The target is a bacterial hemerythrin-like domain-containing protein.

Target sequence: MPVERLLEELNRVVDISRQEPPPSSFLSLLETHEWLDEHFLLHQEALLAQDLLLALQILEKVEEGQREHIRVEEEILLPVYARAGQIPGGNPEFYINEHRKMLTILDGFKETLPRLIEKSPGERRREIIELFDQGYWFKRLLEHHDNREENILYPVLDGVTSEEEREELLEKCFPE

Starting minibinder: SKTEELIARLEAGEDVSSTDVARAEDELVAMADSDEAVAKARKVGRLVDKKYKNGPDPKKYKLMKMHVANVFYQHGYYQ

Here is the predicted structure of the unmutated complex.
């Protein structure tokens, strides 16, 4: 029944996004987003101080955390998400494309920073300004990506998993 | 198309759902002509703003805007 299935999918998406999350919810992964956001800000604070070694160290932790978060989503969560079938505005390739772009931008930051160590203070300041311009666009991409996860991916995952299965999956998502 | 149906409904002042916008998003992201897809997404965005930006459901509006924004991101427009 195409109409019945359409109404069922519409109700499932709308109901999940407007419901309070269950006690064990994939929305807990937003804690990882907050950690990554805070550490990218700390990276930018180190850049402002021209502490380039610290800025690089923090950026490496952000990149490592971001890659692990992406791996969990692509290898563990997207296969479970597929149980929901086609979700309007929730094509898995949207998440994958965003992940590739996020990692490409982070790789660019990691490539640029070591070169700044050898530059004069004045040249560093100009390049740091450009890094902040690029950082602005990176944070806008993160916000867009995180909004789709918060409003579609994570609520749909809550809806297609039992509480027991969800708890088991979430344990795999948090490295501890 | 679902995008042109959505535009017509919005121009007529009809209420639409965030899922209606999501379906238009799927069509526009799949378009080969990125400039045309983005132009249509801008039009949808203006119509959504007109009806929903100051309406009683800010979560619905935010979700609609996310769907419109995705057309830009998937076609390589970062605005």
């Amino acid at each position: 029944m195409p109409v019945e299935r359409l109404l069922e999918e519409l109700n499932r998406v709308v109901d999940i996004s407007r419901q309070e999350p269950p006690p064990s919810s994939f929305l807990s992964l937003l804690e990882t987003h907050e950690w990554l956001d805070e550490h990218f800000l700390l990276h930018q604070e180190a850049l402002l101080a021209q502490d380039l070694l610290l800025a690089l160290q923090i950026l490496e932790k952000v990149e490592e955390g971001q890659r692990e978060h992406i791996r969990v989503e692509e290898e563990i969560l997207l296969p479970v998400y597929a149980r929901a079938g086609q979700i309007p505005g929730g094509n898995p390739e949207f998440y994958i494309n965003e992940h590739r772009k996020m990692l490409t931008i982070l790789d660019g930051f990691k490539e640029t920073l070591p070169r700044l160590i050898e530059k004069s203070p004045g040249e560093r300041r100009r390049e740091i300004i450009e890094l902040f311009d690029q950082g602005y666009w990176f944070k806008r991409l993160l916000e867009h990506h995180d909004n789709r996860e918060e409003n579609i991916l994570y609520p749909v995952l809550d809806g297609v998993t039992s509480e027991e299965e969800r708890e088991e999956l979430l344990e795999k998502c948090f490295p501890e | 198309s679902k995008t042109e149906e959505l535009i017509a409904r919005l121009e007529a002042g009809e209420d639409v759902s965030s899922t209606d916008v999501a379906r238009a998003e799927d069509e526009l992201v799949a378009m080969a002509d990125s400039d045309e897809a983005v132009a249509k997404a801008r039009k949808v965005g203006r119509l959504v703003d007109k009806k929903y930006k100051n309406g009683p459901d800010p979560k619905k509006y935010k979700l609609m805007k996310m769907h419109v924004a995705n057309v830009f991101y998937q076609h390589g427009y970062y605005q």

All structures and outcomes described here were predicted by computation, and none was measured in an experiment.

## Trial 1: Position 78

The binder mutation Tyr78→Pro ranked better than the starting design. From its place in a loop, Tyr78 had hydrogen-bonded to target Lys101 and rested against both that lysine and target Trp137. Proline made no lasting contact with the target, so the contacts did not explain the gain. Its ring restricts the backbone and may have steadied the loop. The Pro78 design became the current lead.

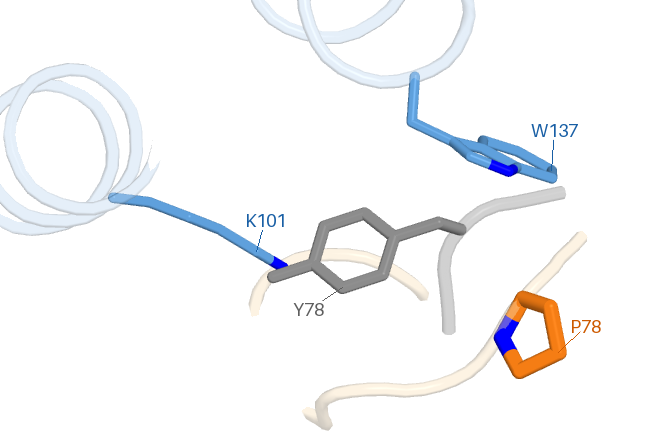
Tyr78→Pro near target Lys101 and Trp137, with the old side chain in gray, the new one in orange and target residues in blue. The close-ups each come from a single predicted structure, whose polar contacts are dashed; some don't hold up in repeat predictions, and the text doesn't count them.

## Trial 2: Positions 66, 70 and 74

Met66→Asn + Asn70→Tyr + Gln74→Asn ranked far worse than the current lead. All three positions lay on binder helix 4. Met66 had packed against target Asn147 and Arg148, Asn70 had hydrogen-bonded to target His144 and Arg148, and Gln74 to target Asn97. The variant could not be placed reliably on the target. Shortening two side chains while inserting a bulky ring between them probably spoiled the fit, though no single mutation could be blamed.

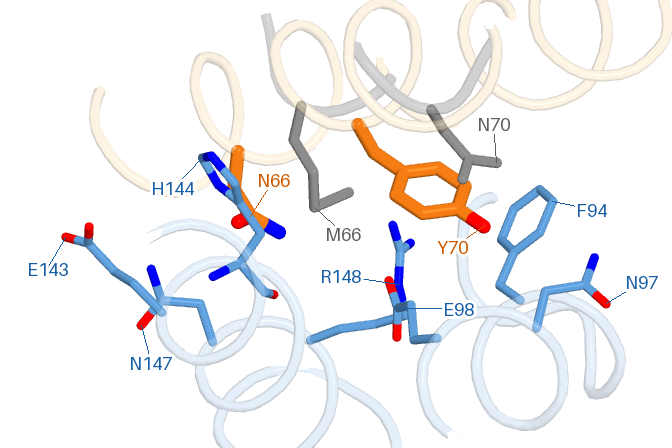
Asn70→Tyr and Met66→Asn, with target residues including Phe94, His144, Asn147 and Arg148.

## Trial 3: Positions 22, 26 and 73

With Ala22→Lys + Asp26→Ser + Tyr73→Phe, the design ranked far worse. On binder helix 2, Ala22 had sat against target Pro88, and Asp26 had hydrogen-bonded to the backbone of target Gly89. On helix 4, Tyr73 had leaned on target Leu141 and His144. No dependable binding arrangement was predicted. A long lysine might have crowded the target loop, and serine might have fallen short of its backbone, but this trial did not separate the three effects.

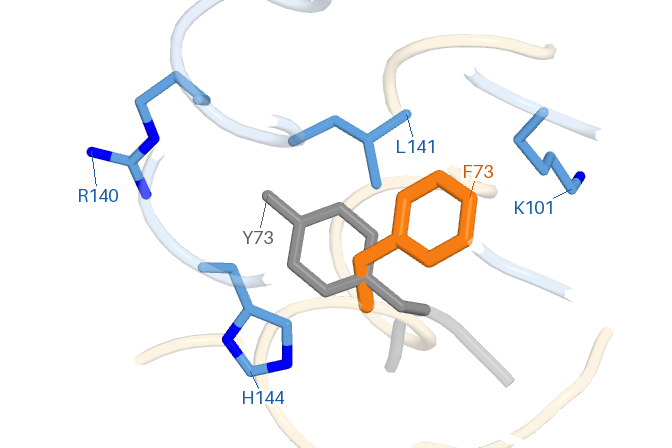
Tyr73→Phe beside target Lys101, Arg140, Leu141 and His144.

## Trial 4: Positions 67 and 73

The helix 4 pair His67→Gln + Tyr73→Val ranked far worse than the current lead. Binder His67 had only grazed target Gly89, Arg148 and Ile152, whereas the Tyr73 ring had lain against target Leu141 and His144. The variant's placement was uncertain. Valine lacks the reach of an aromatic ring and is less suited to a helix, which offered one explanation, although losing the histidine could also have mattered.

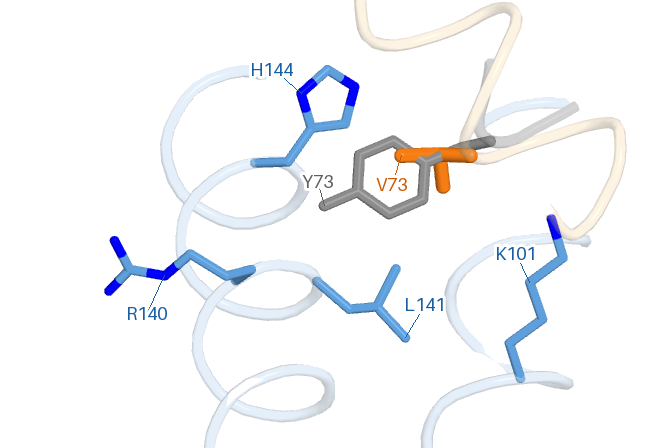
Tyr73→Val beside target Lys101, Arg140, Leu141 and His144.

## Trial 5: Positions 19, 59 and 63

Thr19→Val + Lys59→Glu + Leu63→Met ranked better, and all three mutations entered the current lead. On binder helix 2, valine kept threonine's contact with target Pro88, replacing a hydroxyl with a methyl group that may have better suited the nonpolar ring. On helix 4, position 59 had no persistent target contact before or after, and methionine met target Asn151 as leucine had. Elsewhere, target Arg148 lost its salt bridge with binder Glu25 and its packing with binder Asn70. The gain could not be assigned to any one mutation.

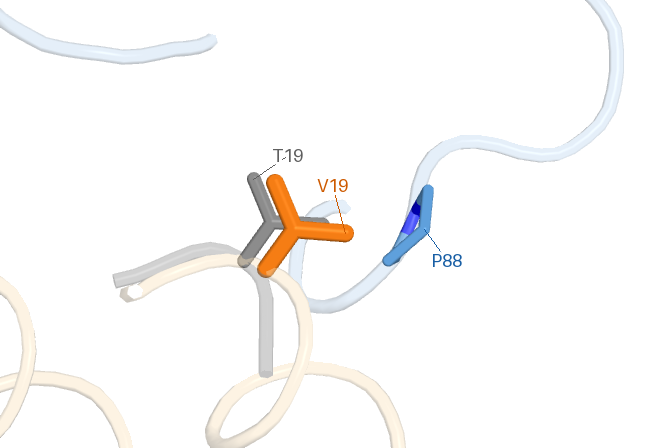
Thr19→Val next to target Pro88.

## Trial 6: Positions 25 and 63

Glu25→Gln + Met63→Leu gave a design that ranked better and became the current lead. On binder helix 2, Glu25 had been only brushing target Gly89 and Phe94, while the neutral glutamine settled against Phe94. Position 63 returned to its original leucine and still touched target Asn151. Removing a charge that no longer had a salt-bridge partner may have helped beside an aromatic ring, but the reversion could have contributed too.

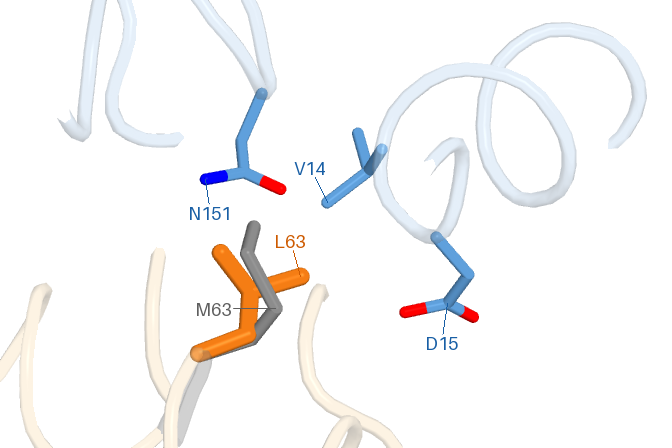
Met63→Leu near target Val14, Asp15 and Asn151, with the old binder overlaid on the new pose.

## Trial 7: Position 22

Ala22→Asn ranked far worse than the current lead. The asparagine on helix 2 still touched target Pro88, but the binder shifted. Its Val19 and Arg23 left Pro88, and its Asp26 lost the hydrogen bond to target Gly89. New contacts with target Leu10, Arg18 and Arg140 did not compensate. Position 22 apparently needed a small side chain to let the helix lie close to the target loop.

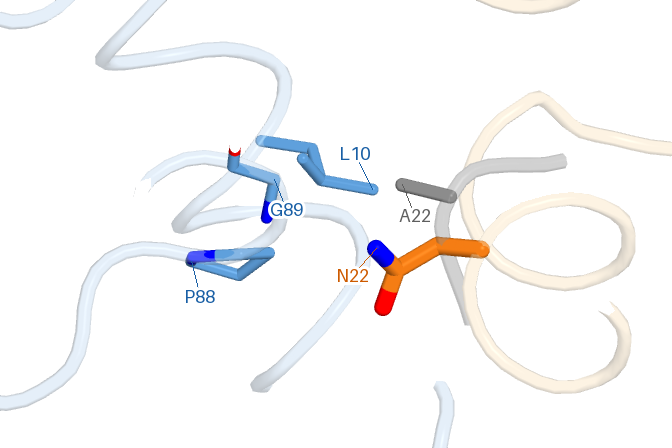
Ala22→Asn with target Leu10, Pro88 and Gly89.

## Trial 8: Position 73

On its own, Tyr73→Phe ranked about the same, and the current lead kept tyrosine. Phenylalanine preserved the packing against target Leu141 and His144, as well as the hydrogen bond from the binder backbone to target Lys101. A hydrogen bond to the backbone of target Arg140 gave way to packing against that residue. The hydroxyl thus seemed dispensable, which pointed to the helix 2 mutations as the likelier trouble in trial 3.

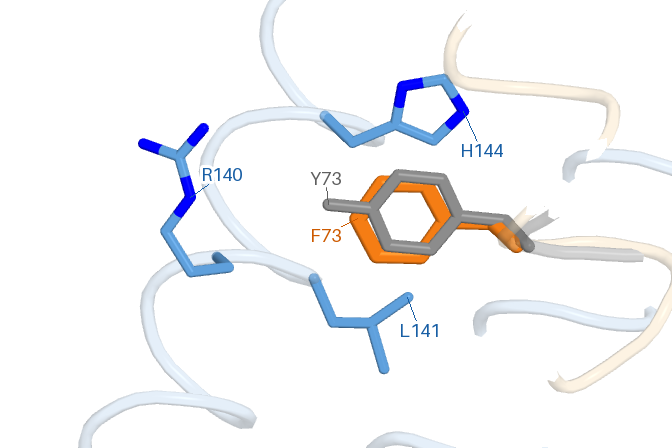
Tyr73→Phe against target Arg140, Leu141 and His144.

## Trial 9: Positions 26 and 70

The variant carrying Asp26→Lys + Asn70→Val ranked far worse. Binder Asp26 had hydrogen-bonded to the backbone of target Gly89, and binder Asn70 to target His144 and Arg148. Lysine reversed the charge at one site and valine removed the polar group at the other, and no trustworthy complex emerged. Either change might have been enough.

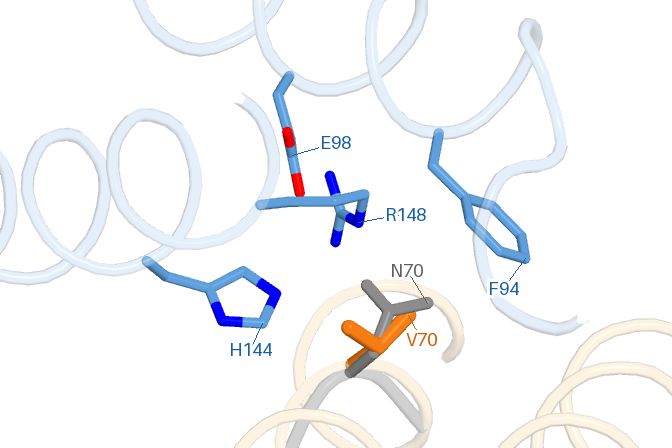
Asn70→Val overlaid on the earlier design's pose, with target Phe94, Glu98, His144 and Arg148.

## Trial 10: Positions 66 and 70

Met66→Gln + Asn70→Asp ranked far worse than the current lead. Binder Gln66 stayed against target Asn147 and Arg148 and added hydrogen bonds to target Asn151 and the Arg148 backbone. Binder Asp70 kept a hydrogen bond to target His144, touched target Phe94 and formed a salt bridge with Arg148, but lay close to the negative charge of target Glu98. Binder Gln25 also lost its contact with Phe94. The added polar bonds may not have repaid the charge repulsion and the cost of stripping water from these groups.

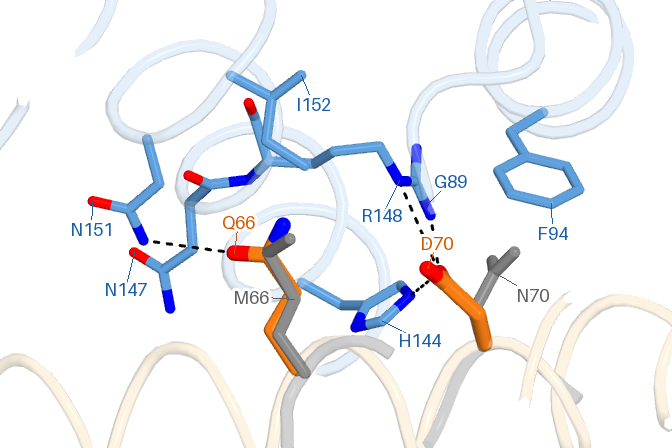
Asn70→Asp and Met66→Gln, with target residues including His144, Asn147, Arg148 and Asn151.

## Trial 11: Position 70

Asn70→Asp alone ranked worse. Asparagine had hydrogen-bonded to target His144 and Arg148 without carrying a charge. Aspartate again kept the His144 bond and paired with Arg148, but repulsion from nearby target Glu98 plausibly outweighed that salt bridge. The drop was smaller than in trial 10, suggesting that Met66→Gln had done additional harm there.

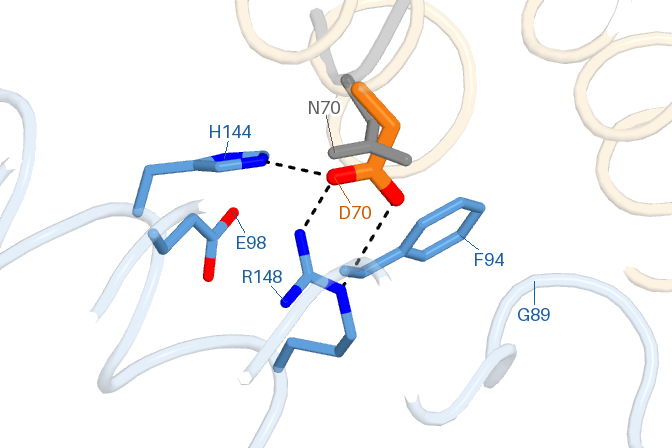
Asn70→Asp among target Gly89, Phe94, Glu98, His144 and Arg148.

## Trial 12: Positions 70 and 73

Together, Asn70→Asp + Tyr73→Phe ranked worse than the current lead. Binder Asp70 once more sat near both target Arg148 and Glu98. Binder Phe73 lacked tyrosine's hydrogen bond to the target Arg140 backbone but nestled against target Trp137, Arg140, Leu141 and His144. The result resembled that of Asp70 alone, consistent with a roughly neutral ring swap.

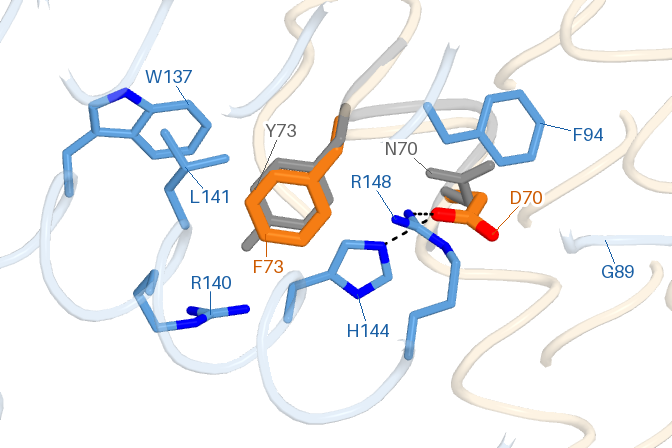
Tyr73→Phe and Asn70→Asp, with target residues including Trp137, Leu141, His144 and Arg148.

## Trial 13: Position 67

After His67→Leu, the design ranked far worse. The histidine on binder helix 4 had made only glancing contact with target Pro88, Gly89 and Ile152, and leucine skimmed the last two. Binder Val19 gained a contact with target Leu10, and binder Met66 with target His144. These modest changes did not explain so large a drop. A lightly contacting residue was not necessarily free to change.

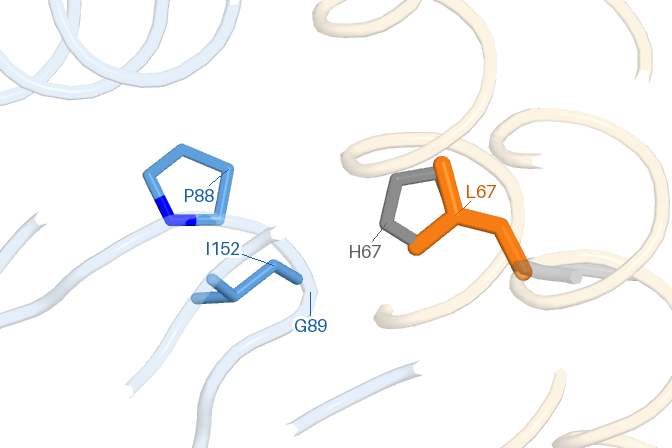
His67→Leu near target Pro88, Gly89 and Ile152.

## Trial 14: Position 26

The single mutation Asp26→Lys ranked far worse than the current lead. No convincing placement on the target was found. Aspartate can accept a hydrogen bond from a backbone NH, such as that of target Gly89, whereas the longer, positive lysine side chain cannot. That bond probably helped anchor binder helix 2, and this mutation could by itself have accounted for the result of trial 9.

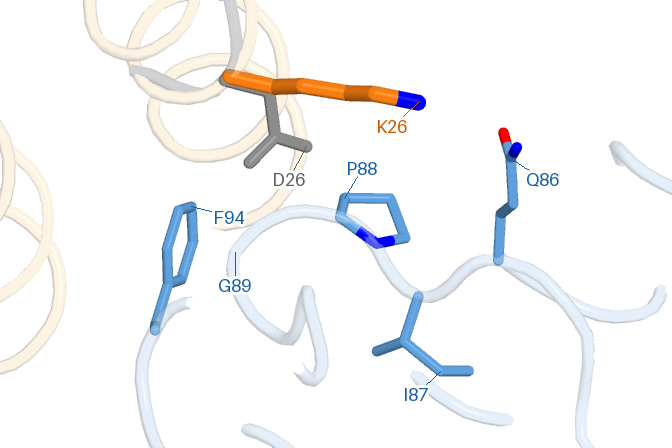
Asp26→Lys overlaid on the earlier design's pose, with target Gln86, Ile87, Pro88, Gly89 and Phe94.

## Trial 15: Positions 66, 70 and 73

Met66→Gln + Asn70→Asp + Tyr73→Phe ranked far worse. Binder Gln66 added a hydrogen bond to target Asn151, Asp70 formed its salt bridge with target Arg148 close to target Glu98, and Phe73 retained the ring packing. Binder Gln79 also gained a hydrogen bond to target Arg140. Only Gln66 distinguished this variant from that of trial 12, so the steeper fall again suggested that nonpolar methionine suited the site better, at least alongside Asp70.

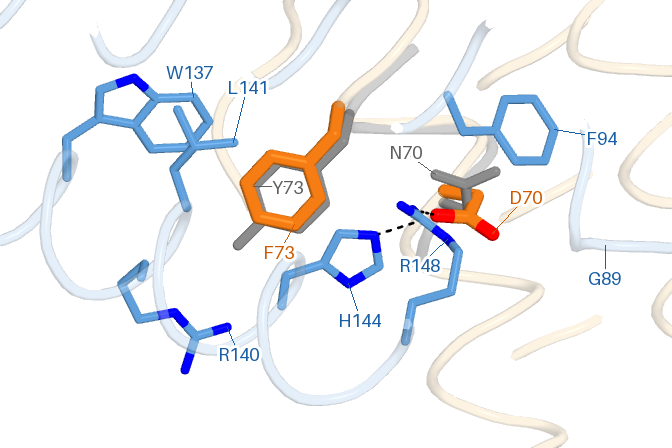
Tyr73→Phe and Asn70→Asp, with target residues including Phe94, Trp137, Arg140, His144 and Arg148.

## Trial 16: Position 74

Gln74→Ala ranked worse than the current lead. From binder helix 4, glutamine had lain against target Phe94 and hydrogen-bonded to target Asn97 and Glu98. Alanine lost all of these and scarcely reached target Lys101, while binder Gln25 also came away from Phe94. Glutamine's length and amide group both seemed useful here.

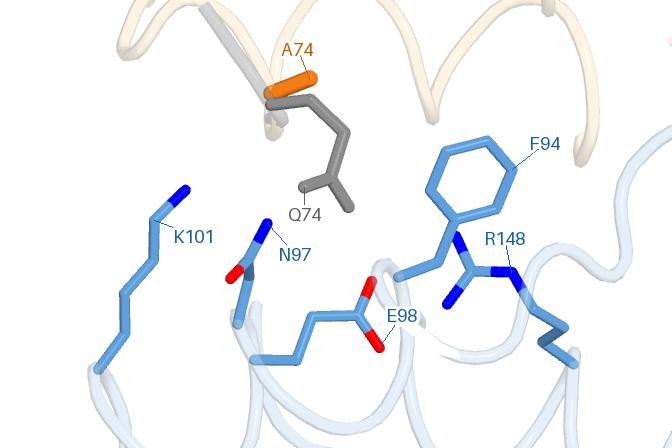
Gln74→Ala with target Phe94, Asn97, Glu98, Lys101 and Arg148.

## The final design and the target's preferences

The best design was the one from trial 6, which carried Thr19→Val + Glu25→Gln + Lys59→Glu + Tyr78→Pro. It ranked far better than the start, and its interface was predicted with confidence.

Final sequence: SKTEELIARLEAGEDVSSVDVARAQDELVAMADSDEAVAKARKVGRLVDKKYKNGPDPEKYKLMKMHVANVFYQHGYPQ

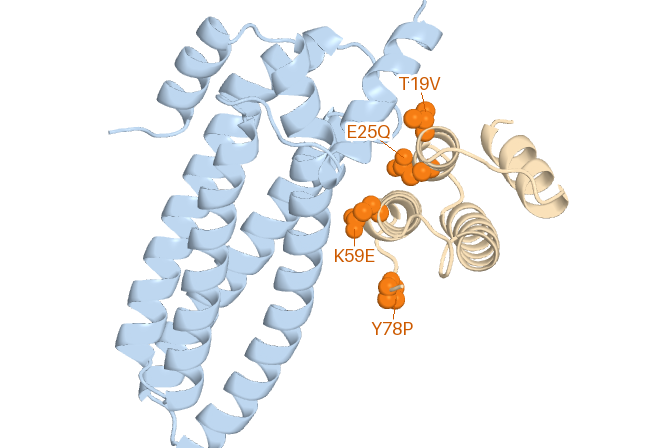
The whole final complex, with the target in pale blue, the binder in pale orange and side chains that differ from the start as orange spheres.

On binder helix 2, the predictions favored a close fit to the target's Pro88 and Gly89, with a small alanine at 22 and a hydrogen-bond-accepting aspartate at 26. Binder Val19 and Arg23 also met Pro88, while binder Gln25 and Val29 covered target Phe94, although Val19 and Gln25 were only introduced alongside other mutations.

On binder helix 4, they favored nonpolar Met66 against target Asn147 and Arg148, neutral Asn70 bonding to target His144 and Arg148, an aromatic ring at 73 against target Leu141 and His144, and Gln74 reaching target Asn97 and Glu98. Binder His67 and the loop residue Pro78 were also preferred, despite little direct contact.

The predictions argued against a larger residue at 22, lysine at 26, leucine at 67, a negative charge at 70 and truncation at 74, and against glutamine at 66 in the combinations tried. Extra hydrogen bonds or salt bridges did not by themselves make a design rank better.